# Recognition of an archaeal DUF1937 protein by a nanobody

A methionine lay amid two phenylalanines and two valines on a helix of the target, an archaeal DUF1937 family protein. This apolar patch, its charged neighbours and the protein's C-terminal tail formed most of the site.

Target sequence: MTTYADKLITEDILDRMEKKWPTIAGQSKSKKSKSKIEYLAIPYMHENKFIMEFRAMVSDVISADLMKQGRLIYAPISACHHIAVKYGLPRDWEFWAAMDEEFIKACGKVLVITLKGWKESTGVTAEIKLAKKYGIPIEYIDPEPYIKL

Starting nanobody: EVQLVESGGGLVQPGGSLRLSCAASGRTSGISLMAWFRQAPGQEREFVAGINLILGDTLYADSVRGRFTNSRDNSKNTLYLQMNSLRAEDTAVYYCAAIRGPVYSLDEPPKIIFYWGQGTLVTVSS

All structures and effects on binding were computed rather than measured, with each verdict resting on how a predicted interface was rated. Numbering runs sequentially along each chain, not by an antibody scheme. Each mutant was compared with its parent, the best design up to that point.

## Mutant 1

R100->T, K111->A and I112->P altered the binder's CDR3. R100 had grazed target M57, and K111 had rested on target Y146. I112 had packed against target F54, M57, V58 and V61 while hydrogen-bonding, backbone to backbone, with Y146 and K148.

The mutant was predicted to lose much affinity and was discarded. No reliable pose emerged. Proline lacks an amide hydrogen and may have broken the backbone pairing.

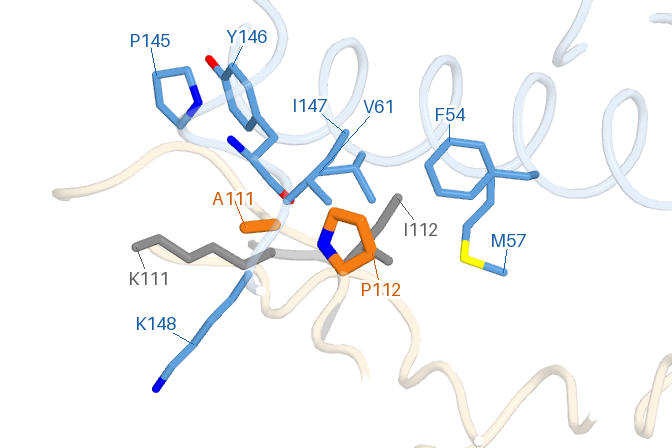
I112->P and K111->A overlaid on the parent's pose near target F54, M57 and Y146, with old side chains gray, new ones orange and target residues blue. Each close-up shows one of several predicted models, with close polar atoms joined by dashes; the discussion ignores those that don't recur across predictions.

## Mutant 2

L33->Y and A35->I in CDR1 accompanied I99->S in CDR3. All three original residues had touched target F50; L33 and I99 also reached target M57, and L33 target E53.

The set was a predicted loser for binding and could not be placed with confidence. Enlarging two side chains while shrinking a third plausibly spoiled the fit around F50.

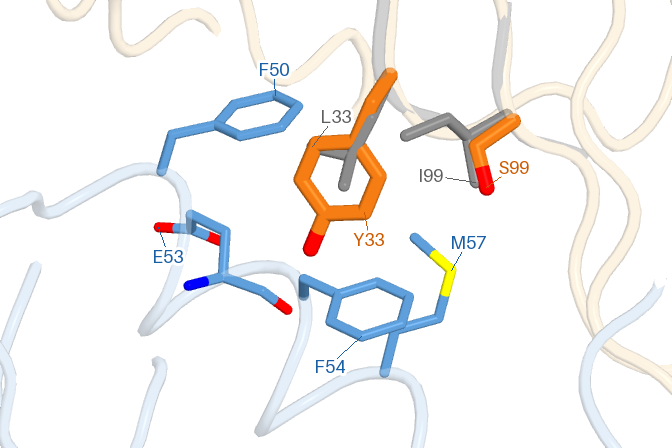
L33->Y and I99->S overlaid on the parent's pose beside target F50, E53 and M57.

## Mutant 3

I112->S and I113->W replaced adjacent CDR3 isoleucines, which had lain on the target's apolar patch and K148, respectively.

With these substitutions, much looser binding was expected. The pose was uncertain, but a small, polar serine would probably cover the patch poorly.

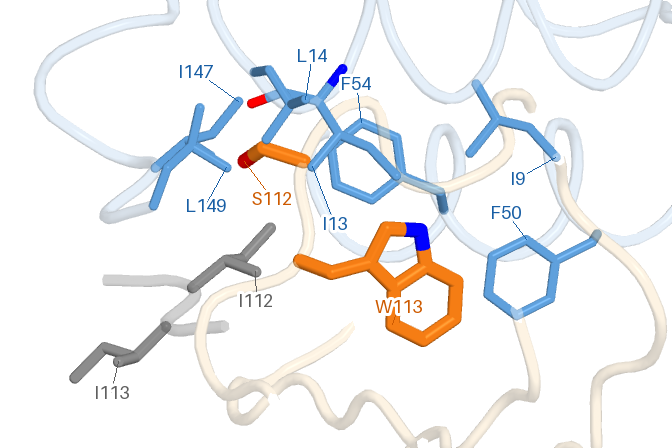
I112->S and I113->W overlaid on the parent's pose near target F54, I147 and L149.

## Mutant 4

E108->S, I113->T and F114->Q all fell in CDR3. The backbone of E108 had bonded to target K68, and I113 had leaned on target K148. F114 had touched target F54 and L149 and paired with the K148 backbone.

Computed affinity fell sharply, and no dependable pose was found. Removing two hydrophobic side chains without compensation may have cost too much packing.

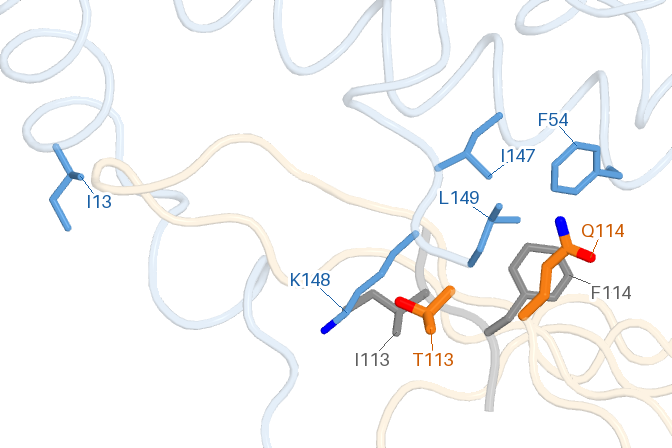
F114->Q and I113->T beside target F54, K148 and L149.

## Mutant 5

Y104->W and F114->Y exchanged CDR3 aromatics. Y104 had lain against target K68, and F114 against target F54 and L149.

The pair ranked as a loser for predicted binding. Without a trustworthy pose, the contacts offered no explanation.

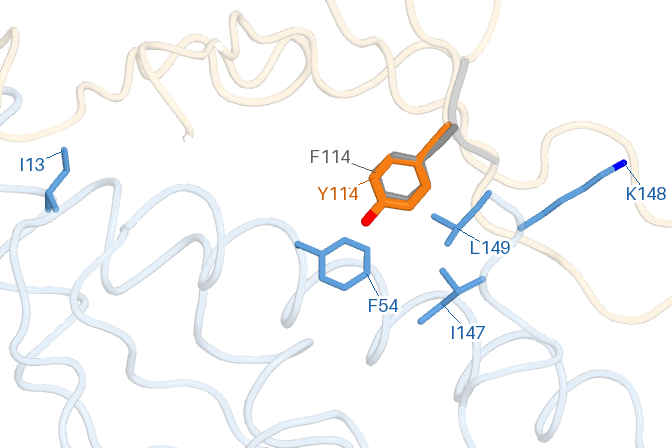
F114->Y near target F54, K148 and L149.

## Mutant 6

I99->F enlarged a CDR3 contact with target F50 and M57, while F114->W enlarged the ring facing target F54 and L149.

Introducing both loosened modelled binding and left the pose unresolved. Two larger groups on the same stretch of helix may have crowded the interface.

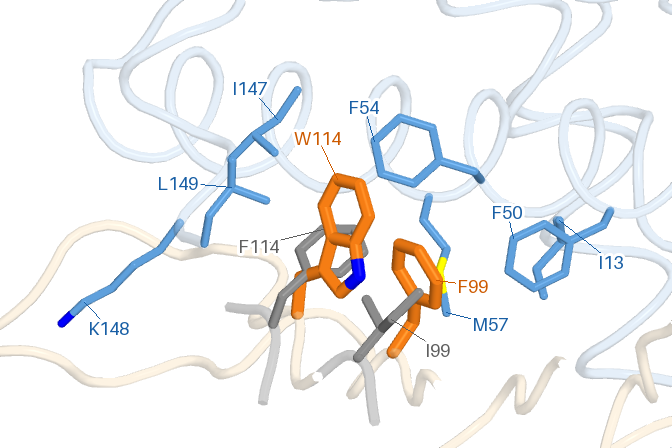
I99->F and F114->W beside target F50, F54, M57 and L149.

## Mutant 7

G101->V and E108->S changed a CDR3 glycine that had only brushed target M57 and the glutamate whose backbone bonded to target K68.

The mutant was predicted to gain considerable affinity and became the parent. V101 packed against target V61, and S108 kept the backbone bond, although binder L33 lost target E53 and binder Y104 lost target K68. Valine probably extended the apolar contact and stiffened the loop, but its contribution was not isolated.

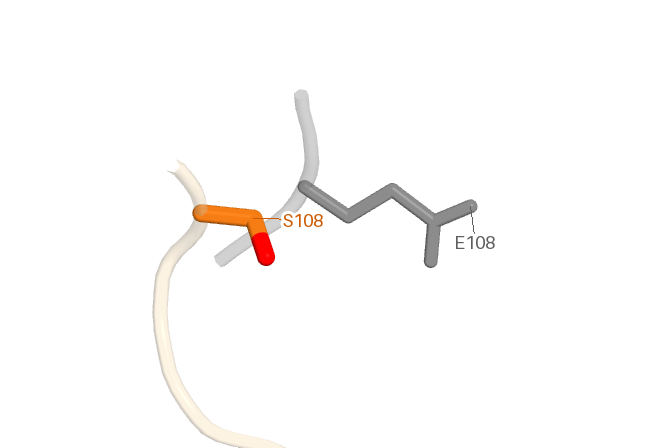
E108->S, with the old binder overlaid on the new pose and no target residue near enough to draw.

## Mutant 8

Y104->I and I112->W followed in CDR3. Y104 now only skimmed target D6, whereas I112 still sat among target F54, M57, V58 and V61.

This pair was a heavy loser in predicted binding. No convincing pose formed; tryptophan was probably too bulky for the space isoleucine had filled.

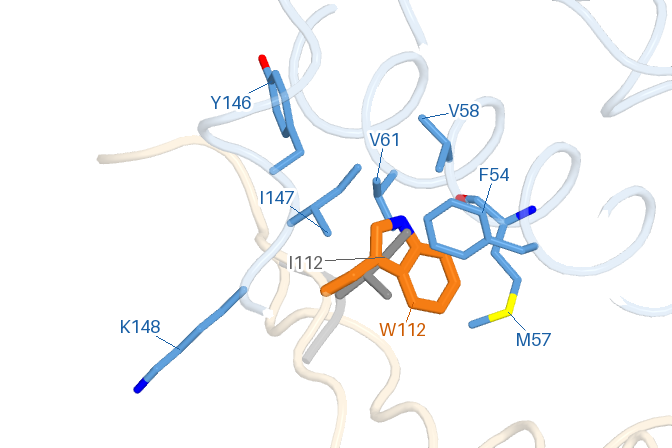
I112->W overlaid on the parent's pose among target F54, M57, V58 and V61.

## Mutant 9

D57->T in CDR2 came with K111->I in CDR3. Binder D57 had touched target V85 and lain near the like charge of target E53. K111 had rested on target Y146.

With both in place, tighter binding was predicted, and the mutant became the parent. T57 only grazed target E53 and V85, I111 lightly met the tail, and binder L33 regained target E53. Such faint new contacts suggested that relief of charge repulsion mattered more than packing.

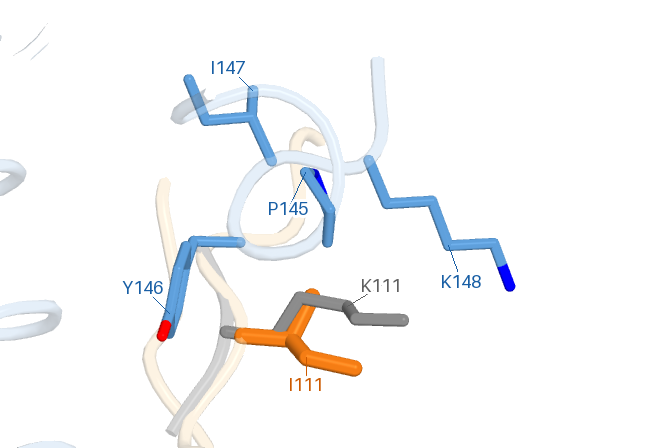
K111->I beside target P145, Y146, I147 and K148.

## Mutant 10

L33->N, I112->V and F114->Y altered three hydrophobic contacts. L33 had touched target F50, E53 and M57, I112 the apolar patch, and F114 target F54 and L149.

The mutant was expected to lose a great deal of affinity. V112 and Y114 kept their predecessors' partners, with Y114 adding target F50. N33 hydrogen-bonded to target E53 but gave up F50 and M57. An added polar bond apparently could not repay the lost apolar packing, though the smaller valine may also have contributed.

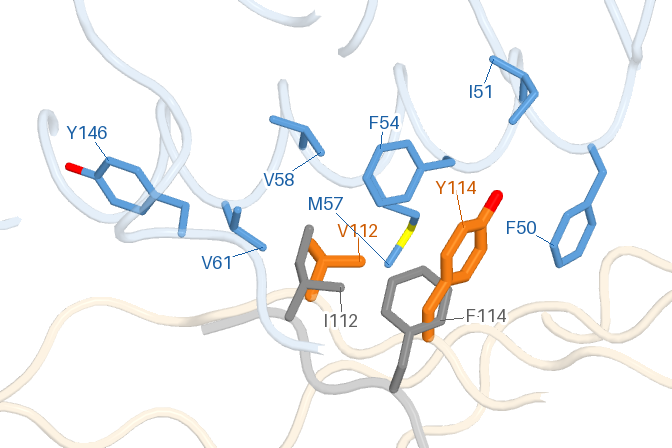
I112->V and F114->Y near target F50, F54, M57 and V61.

## Mutant 11

L53->V in CDR2 joined I99->Y and F114->Q in CDR3. L53 had made no lasting contact, I99 had touched target F50 and M57, and F114 target F54 and L149.

The combination was a strong winner for predicted binding and became the parent. Y99 spanned target F50, F54 and M57. Q114 relinquished target F54 but retained L149 and the K148 backbone bond, while V53 stayed uninvolved. Binder S32 and L33 gained target M57 and F54, respectively. Tyrosine seemingly took over the covering of F54, which could explain why glutamine fared better here than in mutant 4.

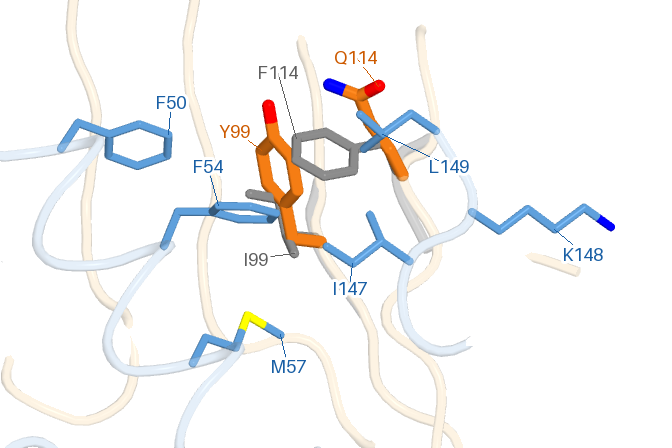
I99->Y and F114->Q beside target F50, F54, M57 and L149.

## Mutant 12

L59->R replaced a CDR2 contact with target K49 and F50, and V101->P the CDR3 contact with target V61.

Together they gave far looser computed binding. R59 kept both partners and formed a salt bridge with target E53, but approached target R91. P101 met target M57 instead of V61, and binder P109 lost target D65. Repulsion and a reshaped loop probably outweighed the salt bridge.

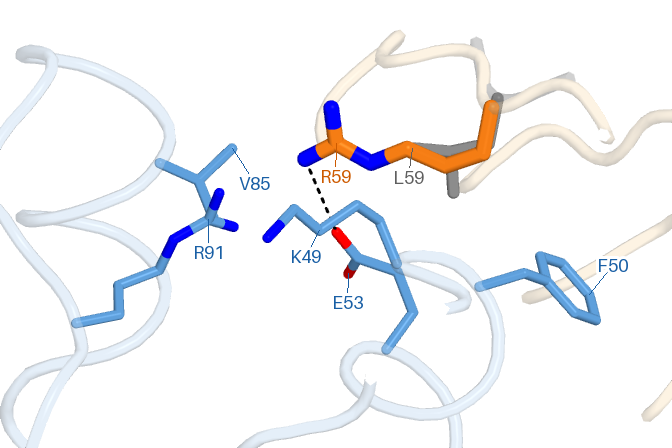
L59->R among target K49, F50, E53 and R91.

## Mutant 13

A35->N, I51->L and S105->A made one change in each CDR. A35 had packed against target F50, I51 had grazed it, and the S105 backbone had bonded to target K68.

Predicted affinity declined. N35 still met F50, L51 had no stable contact, and A105 kept the bond. Binder S32 and L33 lost target M57 and F54, respectively, suggesting that the larger, polar asparagine disturbed CDR1 packing.

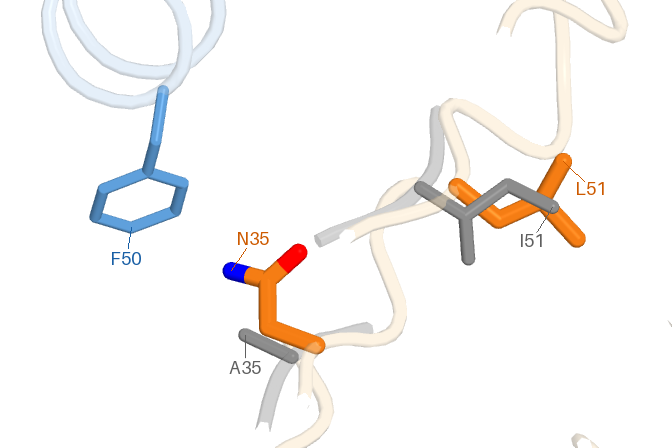
A35->N and I51->L beside target F50.

## Mutant 14

L55->V shortened the CDR2 residue resting on target H82, and V101->E put a charge at the position facing target V61.

The prediction made this pair a loser for binding. V55 no longer reached the target steadily, and E101 lay against target M57 instead. The loss of either original contact could have been responsible.

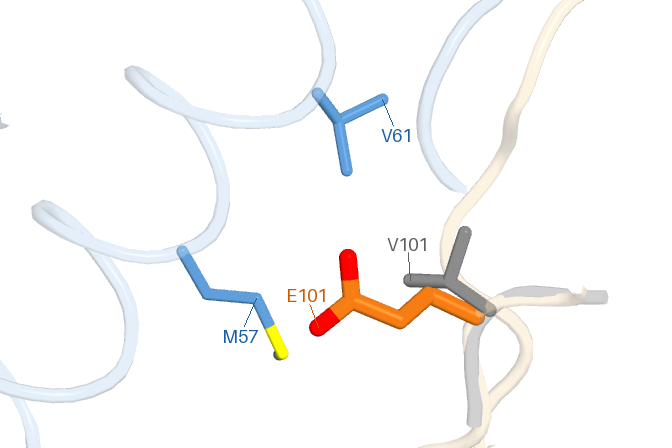
V101->E near target M57 and V61.

## Mutant 15

A35->R and P110->K introduced long, positive side chains. A35 in CDR1 had abutted target F50, and P110 in CDR3 target V61 and D65.

Once they were introduced, modelled binding was much looser, with no credible pose. Arginine may not have fitted against F50, and losing proline may have slackened the loop.

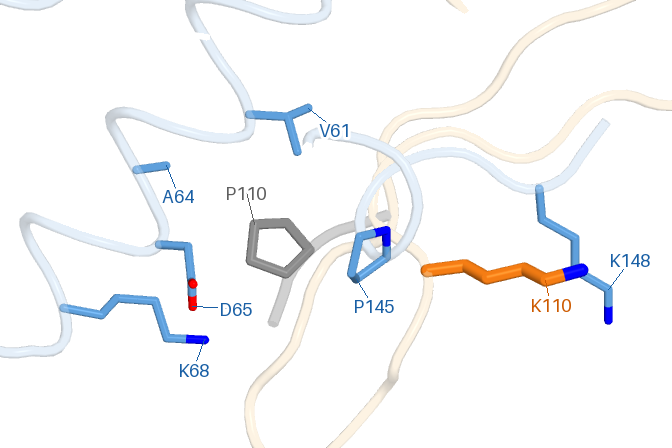
P110->K overlaid on the parent's pose near target V61, D65 and K68.

## Mutant 16

I51->F enlarged a CDR2 residue that had brushed target F50, while I112->A trimmed the CDR3 side chain on the apolar patch.

The mutant was predicted to lose affinity. Binder F51 remained marginal. A112 preserved both backbone bonds but packed only against target M57, suggesting that backbone pairing could not replace side-chain burial.

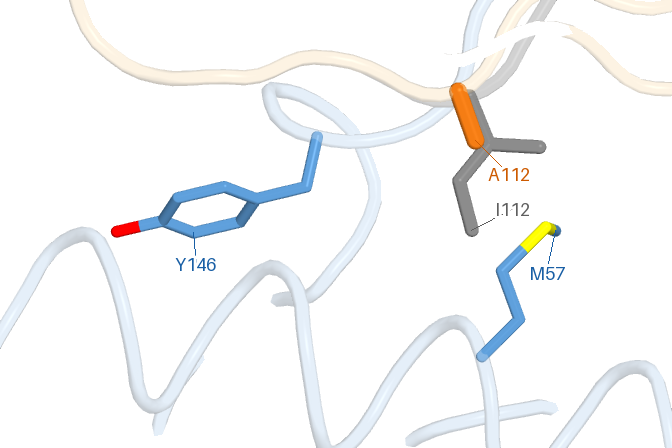
I112->A near target M57 and Y146, with the old binder overlaid on the new pose.

## What the target asked of a binder

Mutant 11 was the best design, with a confidently modelled interface and far better predicted binding than the start. It carried L53->V, D57->T, I99->Y, G101->V, E108->S, K111->I and F114->Q.

Final nanobody: EVQLVESGGGLVQPGGSLRLSCAASGRTSGISLMAWFRQAPGQEREFVAGINVILGTTLYADSVRGRFTNSRDNSKNTLYLQMNSLRAEDTAVYYCAAYRVPVYSLDSPPIIIQYWGQGTLVTVSS

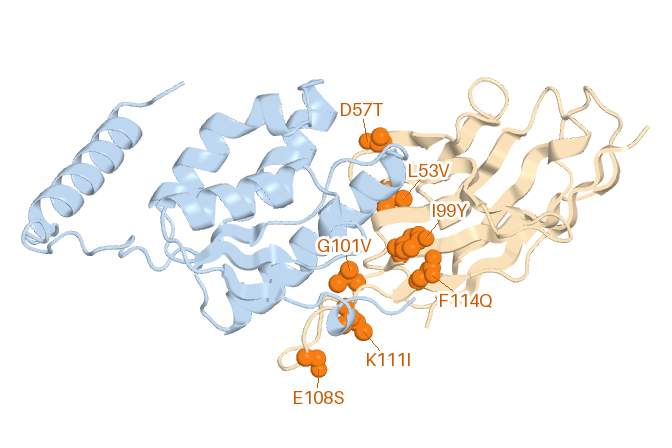
The final complex, with the target pale blue, the binder pale orange and side chains differing from the start as orange spheres.

Because substitutions came in groups, preferences at single positions remained inferences. The predictions favored close hydrophobic coverage of target F50, F54, M57, V58 and V61. The binder supplied it with leucine at 33, a small residue at 35, tyrosine at 99, valine at 101, proline at 110 and isoleucine at 112, where every replacement tried accompanied a loss. Leucines at 55 and 59 lined the rim.

Backbone bonds tied binder 112 and 114 to the target's tail, and binder 105 and 108 to target K68. Glutamine suited position 114 when tyrosine occupied 99, and a neutral residue at binder 57 was favored near target E53. The predictions disfavored resizing the side chain at 112, placing polar or charged groups at 33, 35 or 101, and gaining a polar bond at the price of lost packing or a nearby like charge.